Engineer: The target is an SMI1/KNR4 family protein from Actinomycetes.

Target sequence: MELRPELLPPVVAAERLDELGREIDRIAGLGGAEAREAVAAFKEATGHDYEEFREYWGSESREEAALRAAWPRHPRVPDVTRAELVEIVQRIMTSPSPDQDWYLLVLESNTSHPAVTDLIFWPPPELESASAEEIADAILCHRPIPL

Starting minibinder: RFLRRLRRLQRFYEDTVDDEIFEEFPRLNQRLFRILREAFAFGSGFDGEEDDDRLARYVARLNGASDDDAEETFLRVVNFGQLVLRHLRRRLRR

Structure prediction before any mutation:
């Protein structure tokens, strides 16, 4: 299934990724007041808390971390349909990082379920072998219905 | 590259999961981490970039995938394992 452009990982210029990757690594080497200033500037520039990127190399490449820093922190998209939700869940379950991380961020930002990621990563017994459709339907049980 | 990533995941796993926690994993997550434990053991003797291809093929075969898909399969398994551990750590803080 094809998704609306707003639901796809943003295209980020290579120059921006390079800048962010260098800045993430630079801040890791700072101490004291200089570190605190750089962390605050990072939040101002990206909307992200720098602690989300400290020691990123345990789970991802520098390029992947830079891309996460370039993304909006909370990408809200209006009127996500059931079919779109199913596709997002499918992509979370099958995509490598960083695309997987993008779709997880979209899922969290556009659903009201307080523990939506549990349904994927720590499912209750009735969902342990669930399809993306079954997971999406479980998520939708918690979505408010507009009047 | 793959070896470094696997070793970092191994440390994260060992810092997060003990036998009691593992026994409480959903069955799907237990299967994932049995595969990863095999990969951790297989990679323990490696020290170089030439071993990345062998590691990726080994993980792919544990997942029933072909050698042609080895790098993609390796990254998928390791990425998913990382996300499960990140989620578990958040869950344990609650």
């Amino acid at each position: 299934m094809e998704l609306r452009p707003e639901l796809l990982p943003p295209v980020v210029a290579a120059e921006r990724l390079d800048e962010l990757g260098r800045e993430i690594d630079r801040i890791a080497g700072l101490g004291g007041a200089e570190a605190r200033e750089a962390v605050a500037a990072f939040k101002e520039a990206t909307g992200h808390d720098y602690e989300e990127f400290r020691e990123y190399w345990g789970s991802e490449s520098r390029e992947e971390a830079a891309l996460r820093a370039a993304w909006p922190r909370h990408p809200r998209v209006p009127d996500v349909t059931r079919a779109e939700l199913v596709e997002i869940v499918q992509r979370i379950m099958t995509s490598p990082s960083p695309d997987q991380d993008w779709y997880l961020l979209v899922l969290e930002s556009n659903t009201s379920h307080p523990a939506v990621t549990d349904l994927i990563f720590w499912p209750p017994p009735e969902l342990e072998s669930a399809s993306a459709e079954e997971i999406a339907d479980a998520i939708l049980c918690h979505r408010p219905i507009p009047l | 590259r793959f070896l470094r990533r696997l070793r970092r995941l191994q440390r994260f796993y060992e810092d997060t999961v003990d036998d009691e926690i593992f026994e409480e994993f959903p069955r799907l997550n237990q299967r994932l981490f049995r595969i990863l434990r095999e990969a951790f053991a297989f990679g323990s003797g490696f020290d170089g970039e030439e071993d990345d291809d062998r590691l990726a093929r080994y993980v792919a075969r544990l997942n029933g995938a072909s050698d042609d898909d080895a790098e993609e399969t390796f990254l998928r398994v390791v990425n998913f394992g990382q996300l499960v551990l990140r989620h578990l750590r958040r869950r344990l803080r609650r």

Analyst: All structures and binding effects here are computed, not measured, and may be mistaken.

Engineer: The first round makes Phe80Trp and Val84Phe in helix 5 of the binder, which starts without a reliable placement on the target. Any binding penalty?

Analyst: None; the predicted bonus is large, and this becomes the working design. Trp80 rests against target Ile120 and Phe121, and Phe84 against target Phe121 and Trp122. The bigger side chains probably cover this hydrophobic patch better, though neither earns separate credit.

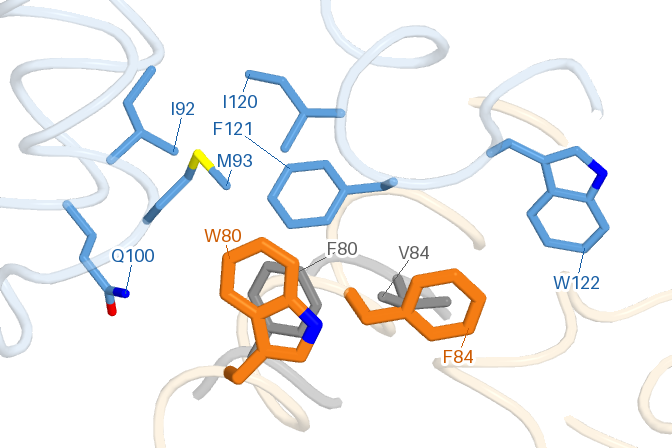
Phe80Trp and Val84Phe near target Ile120, Phe121 and Trp122, with old side chains gray, new ones orange and target residues blue. The close-ups each come from a single predicted structure, whose polar contacts are dashed; the text follows the consensus of the predictions, so the two can differ.

Engineer: Tell me whether Phe84His, replacing the ring against target Phe121 and Trp122, affects binding.

Analyst: It seems to: predicted binding weakens sharply, with no dependable placement. Histidine is probably too polar for those aromatic neighbours. Phe84 stays.

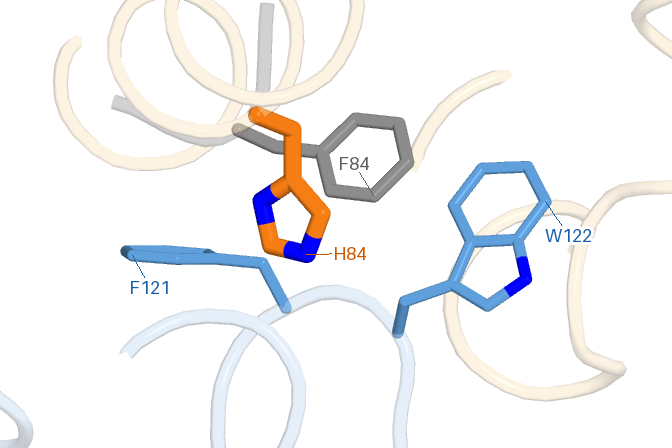
Phe84His beside target Phe121 and Trp122.

Engineer: In helix 5, Gln82 hydrogen-bonds to target Ser59's backbone, and Leu88 leans on target Trp122. Should Gln82Leu with Leu88Tyr keep, gain or lose binding?

Analyst: It is expected to lose heavily, so both are dropped. The binder's position becomes uncertain; a missing hydrogen bond or crowding by tyrosine could be responsible.

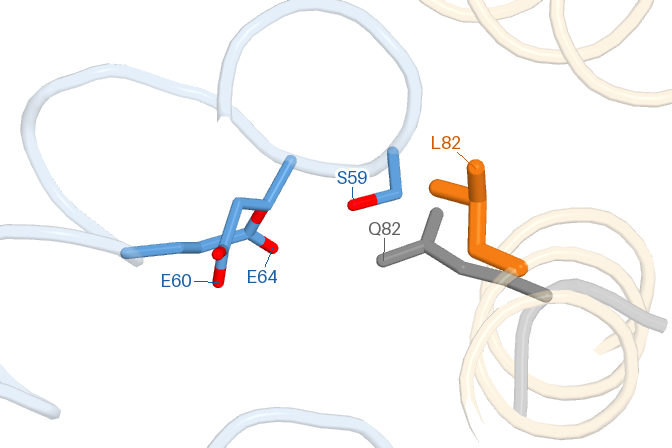
Gln82Leu near target Ser59 and Glu60.

Engineer: Trp80 spans target Ile120 and Phe121. Predict the outcome of Trp80Tyr on complex formation.

Analyst: It is predicted to be strongly disfavoured. Tyrosine keeps only target Phe121, suggesting that covering both residues takes tryptophan's double ring. Trp80 stays.

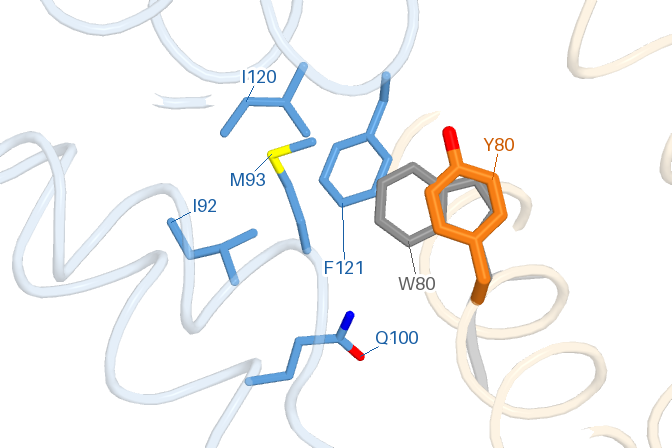
Trp80Tyr beside target Ile120 and Phe121.

Engineer: Any penalty from Glu24Tyr, Phe84Ala, Arg86Tyr and Arg94Gln together? Glu24 in helix 2 grazes target Trp122, and Phe84 covers the aromatic patch. Arg86 in helix 5 forms salt bridges with target Glu60 and Asp101, and the terminal Arg94 with target Asp118.

Analyst: Yes, a large predicted penalty, and none is kept. No convincing complex emerges, plausibly because aromatic packing and charge pairing go together.

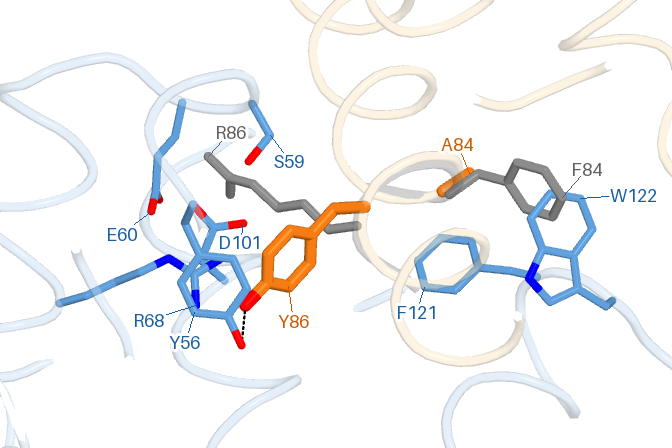
Arg86Tyr and Phe84Ala with target Glu60, Asp101, Phe121 and Trp122.

Engineer: Leu28 in helix 3 brushes target Ser129, while Arg94 pairs with target Asp118. Do Leu28Met and Arg94Lys affect binding?

Analyst: They don't appear to in the prediction, so the working design stands. Met28 skims target Pro123 and Glu128, and Lys94 has no lasting partner, suggesting that the terminal salt bridge matters little.

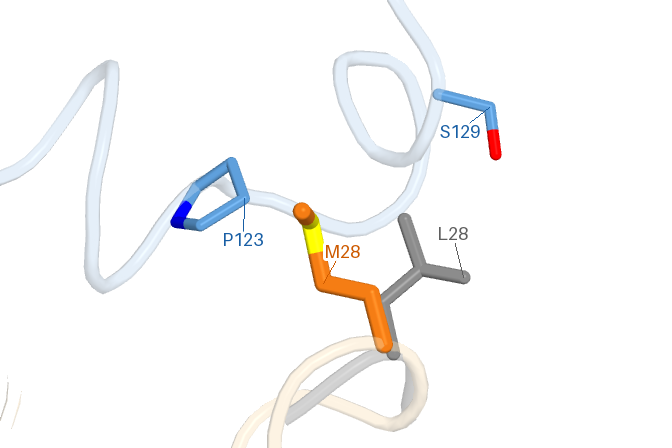
Leu28Met near target Pro123 and Ser129.

Engineer: Is Leu28Asn alone, at that light contact with target Ser129, expected to keep, gain or lose binding?

Analyst: A gain is predicted, and Asn28 joins the working design. It lightly touches target Glu128 and Ser129. A small amide may suit this polar loop, although such faint contacts explain little.

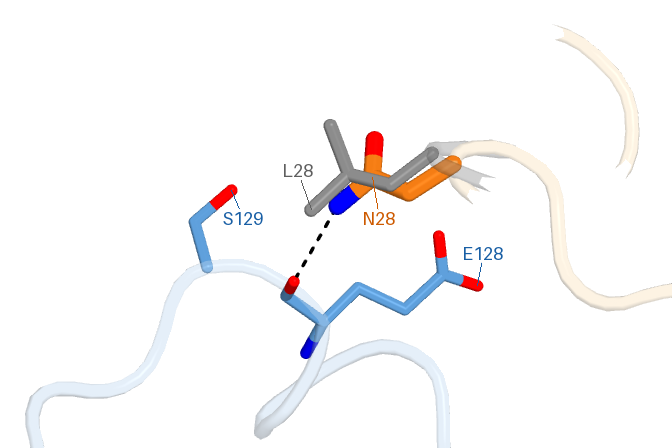
Leu28Asn near target Glu128 and Ser129.

Engineer: Predict the outcome of Phe12Leu, Glu24Asp, Gln82Asn and Arg94Val. Phe12 in helix 1 and Gln82 both meet target Ser59, Glu24 grazes target Trp122, and Arg94 pairs with target Asp118.

Analyst: Complex formation is predicted to be disfavoured, so the set is discarded. Leu12 and Val94 lose contact, Asp24 still grazes, and Asn82 touches target Ser59 without the hydrogen bond. Binder Arg8 shifts from target Glu60 toward Trp57 and Gly58, which apparently fails to offset the losses.

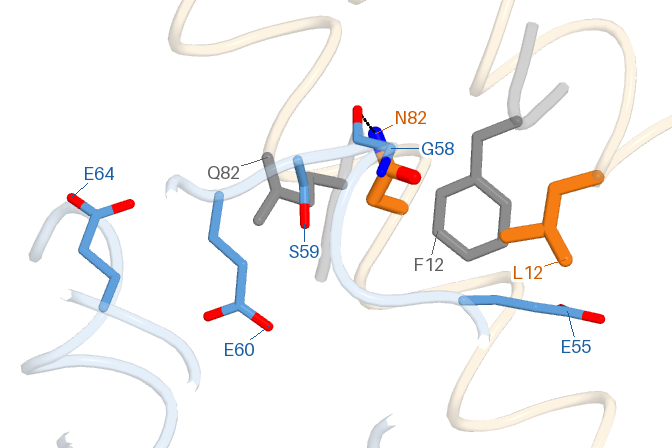
Gln82Asn and Phe12Leu near target Gly58, Ser59 and Glu60.

Engineer: Any penalty from Arg5Leu, Phe12Tyr, Ile35Asn and Gln82Ser? Arg5 in helix 1 and Ile35 in helix 3 have no regular target partner; the other two meet target Ser59.

Analyst: None; a bonus is predicted, and all four carry forward. Tyr12 lies against target Gly58 and Ser59, and Ser82 against that same serine, while Leu5 and Asn35 remain unengaged. Binder Arg8 and Arg86 gain hydrogen bonds to target Ser59. The fit there may be closer, but no mutation is isolated.

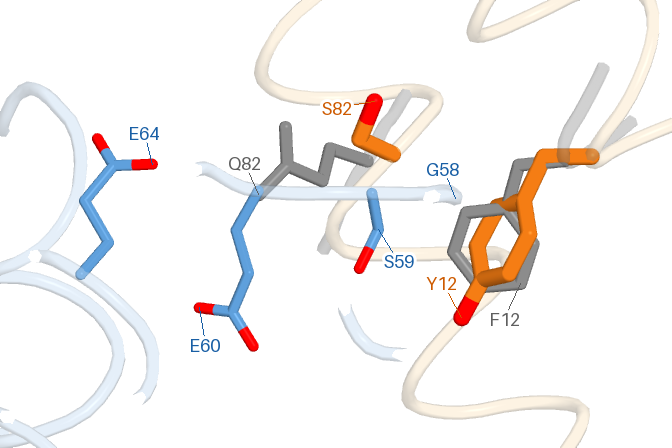
Phe12Tyr and Gln82Ser beside target Gly58 and Ser59.

Engineer: Tyr12 covers target Gly58 and Ser59. Arg86 bonds to target Ser59 and Asp101, though it sits near the target's positive Arg68. Tell me whether Tyr12Glu with Arg86Val affects binding.

Analyst: It seems to: modelled binding weakens greatly, and neither is adopted. Both positions disengage, and binder Arg89 loses its salt bridge to target Glu55. Removing positive charge while adding negative charge probably suits this acidic surface poorly.

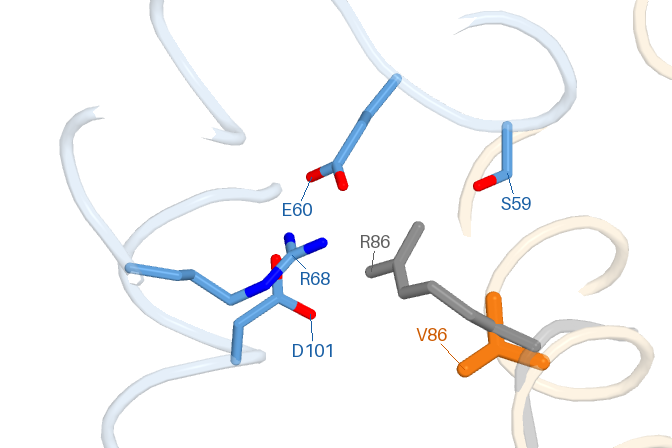
Arg86Val among target Ser59, Arg68 and Asp101.

Engineer: Should Asn28His, Ser82Gln, Arg86Asn and His87Lys keep, gain or lose binding? Asn28 now hydrogen-bonds to target Glu128 and Ser129. Ser82 and Arg86 meet target Ser59, the arginine also reaching target Asp101. His87 in helix 5 bonds to target Thr117 and Asp118 and touches Phe121.

Analyst: A large loss is expected, so the working design stands. Lys87 forms a salt bridge with target Asp118 but leaves target Phe121, and the other three keep only glancing contacts. One new charge pair probably cannot replace those interactions.

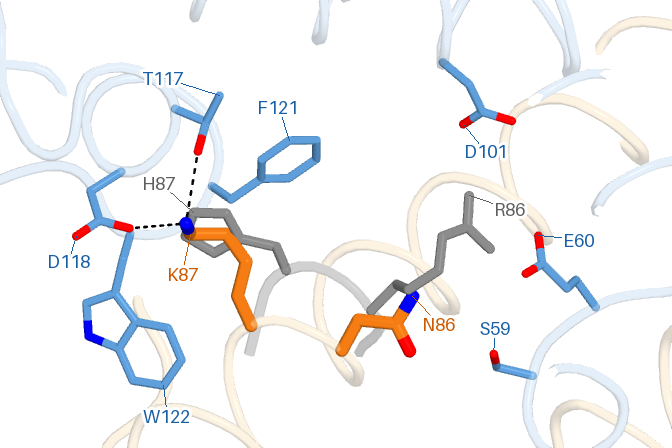
His87Lys and Arg86Asn with target Ser59, Asp101, Thr117, Asp118 and Phe121.

Engineer: Asn79 in helix 5 hydrogen-bonds to target Gln100, and Trp80 spans target Ile120 and Phe121. Predict the outcome of Asn79Asp with Trp80Phe.

Analyst: Complex formation is predicted to be disfavoured, and both are dropped. Asp79 bonds to target Ser97's backbone instead. Phe80 misses target Ile120, as tyrosine does, which may contribute.

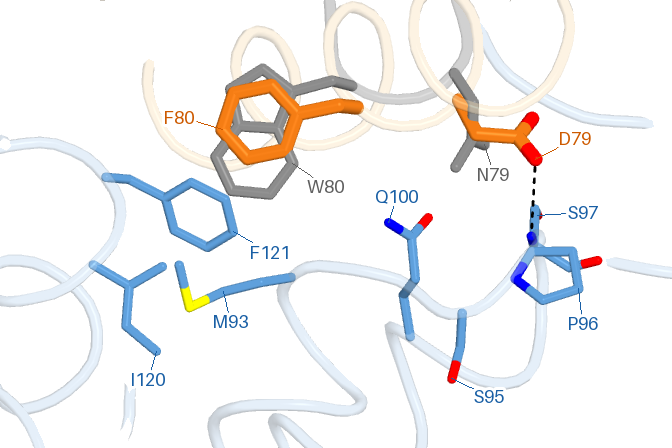
Asn79Asp and Trp80Phe near target Ser97, Gln100, Ile120 and Phe121.

Engineer: Any penalty from Glu24Arg, Asn28Arg, Trp80Phe and Leu85Phe? The first three positions touch the target's Trp122, Glu128 loop and hydrophobic patch, respectively; Leu85 in helix 5 has no stable target contact.

Analyst: Yes, a severe predicted penalty, so none is retained. Without a trustworthy bound structure, contacts cannot identify the cause.

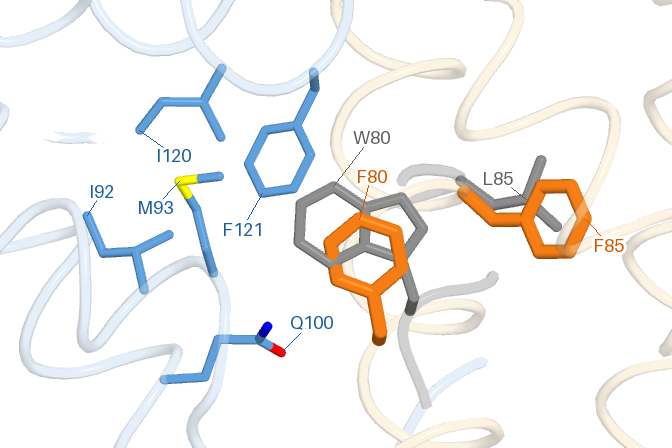
Trp80Phe and Leu85Phe with target Ile120 and Phe121.

Engineer: Do Tyr12Phe, Asn28Arg, Trp80Phe and Ser82Gln affect binding? Tyr12 and Ser82 meet target Ser59, Asn28 holds target Glu128 and Ser129, and Trp80 covers the hydrophobic patch.

Analyst: They seem to: predicted binding falls steeply, and all are dropped. Gln82 regains its backbone bond, but Phe12 loses target Gly58, Arg28 loses target Ser129, and Phe80 loses target Ile120. Binder Arg8 also leaves target Ser59. These losses may add up.

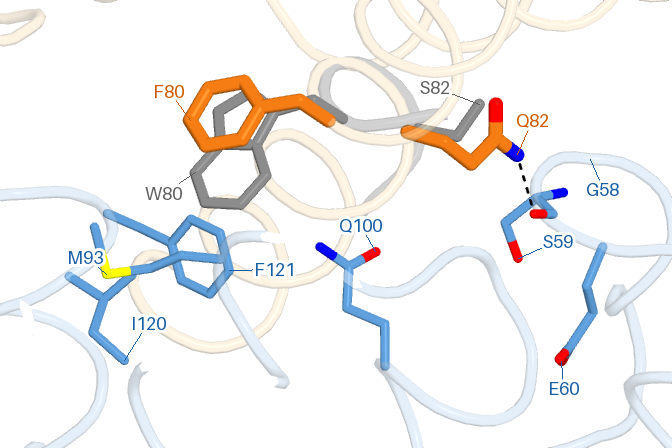
Trp80Phe and Ser82Gln with target Ser59, Ile120 and Phe121.

Engineer: Should Phe25Leu, Asn28Arg, Trp80Phe and Ser82Phe keep, gain or lose binding? Phe25, in a binder loop, rests on target Trp122; the others start with the same partners as before.

Analyst: They are expected to lose a great deal, and the working design is unchanged. Leu25 and Phe82 keep their partners, and Arg28 bonds to the target backbone at Ile120 and Glu128. Again Phe80 reaches only target Phe121 and binder Arg8 leaves target Ser59, both plausible costs.

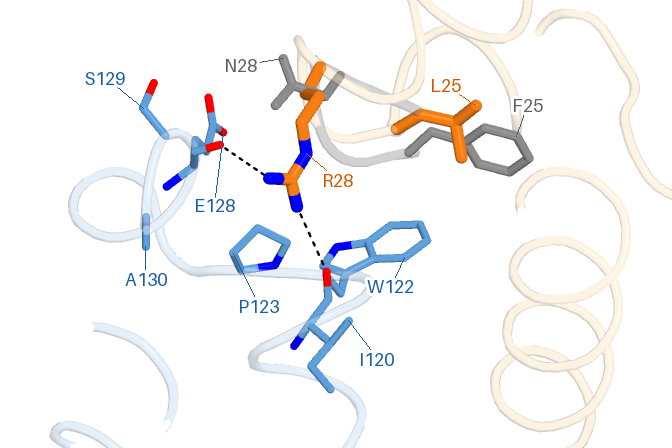
Asn28Arg and Phe25Leu near target Ile120, Trp122 and Glu128.

Engineer: Predict the outcome of Trp80Lys and Arg86Met, replacing the ring on the hydrophobic patch and the partner of target Ser59 and Asp101.

Analyst: Complex formation is predicted to be strongly disfavoured, and neither is kept. No clear binding arrangement remains, probably because a charge now faces the greasy patch and the acid lacks its partner.

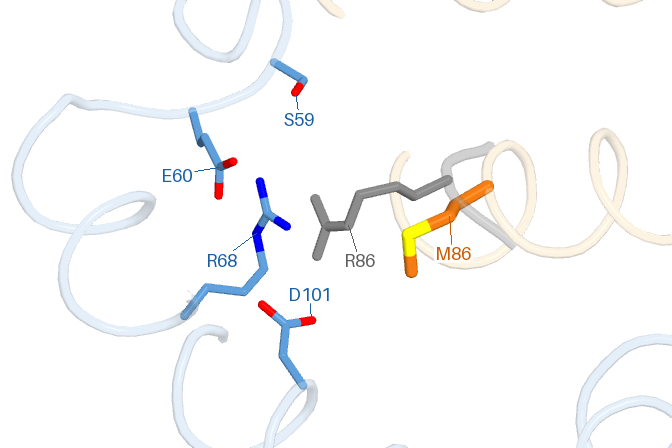
Arg86Met near target Ser59, Glu60 and Asp101.

Engineer: Any penalty from Phe84Arg alone, where the ring meets target Phe121 and Trp122?

Analyst: Yes, a large predicted one, so Phe84 stays. Arg84 still touches both and adds a backbone hydrogen bond to target Trp122, but binder Arg8 and Asn28 lose bonds to target Ser59 and Ser129. As with histidine, a polar group seems a poor substitute for the nonpolar ring.

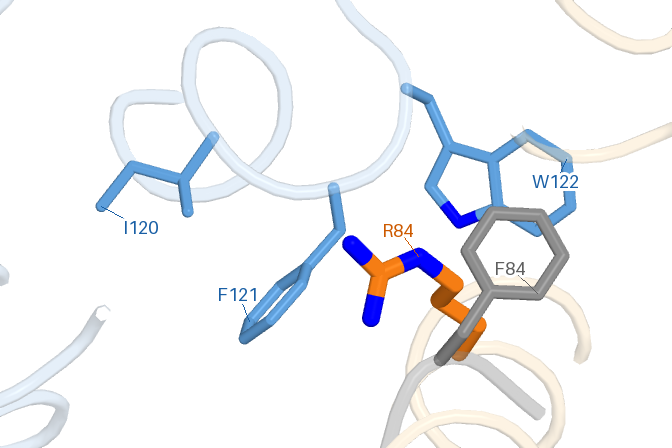
Phe84Arg beside target Phe121 and Trp122.

Engineer: Which design is best overall?

Analyst: The working design carrying Arg5Leu, Phe12Tyr, Leu28Asn, Ile35Asn, Phe80Trp, Gln82Ser and Val84Phe. It has a confidently modelled interface and is predicted to bind far better than the start.

Its sequence: RFLRLLRRLQRYYEDTVDDEIFEEFPRNNQRLFRNLREAFAFGSGFDGEEDDDRLARYVARLNGASDDDAEETFLRVVNWGSLFLRHLRRRLRR

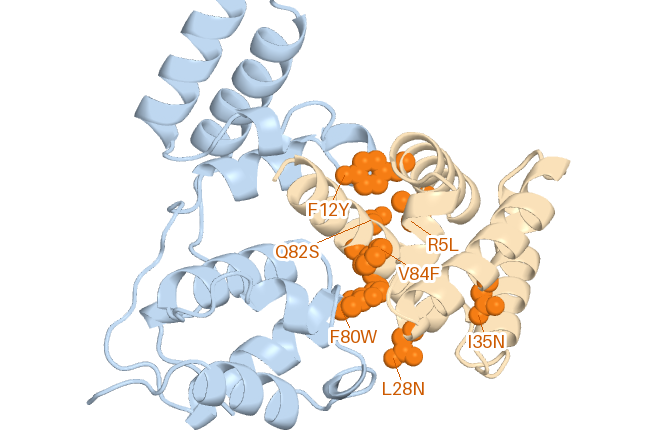
The whole final complex, with the target pale blue, the binder pale orange and side chains that differ from the start as orange spheres.

Engineer: What does this target want from a binder?

Analyst: The predictions most clearly favour large hydrophobic rings on helix 5: Trp80 and Phe84 over target Ile120, Phe121 and Trp122. They also favour a small amide, Asn28, beside target Glu128 and Ser129. Grouped mutations give less direct support for Tyr12 and a small Ser82 around target Ser59, a positive Arg86 facing target Asp101, and His87 at target Thr117 and Asp118. The predictions argue against single rings at binder position 80, polar or charged replacements at 84, and giving up the arginine at 86.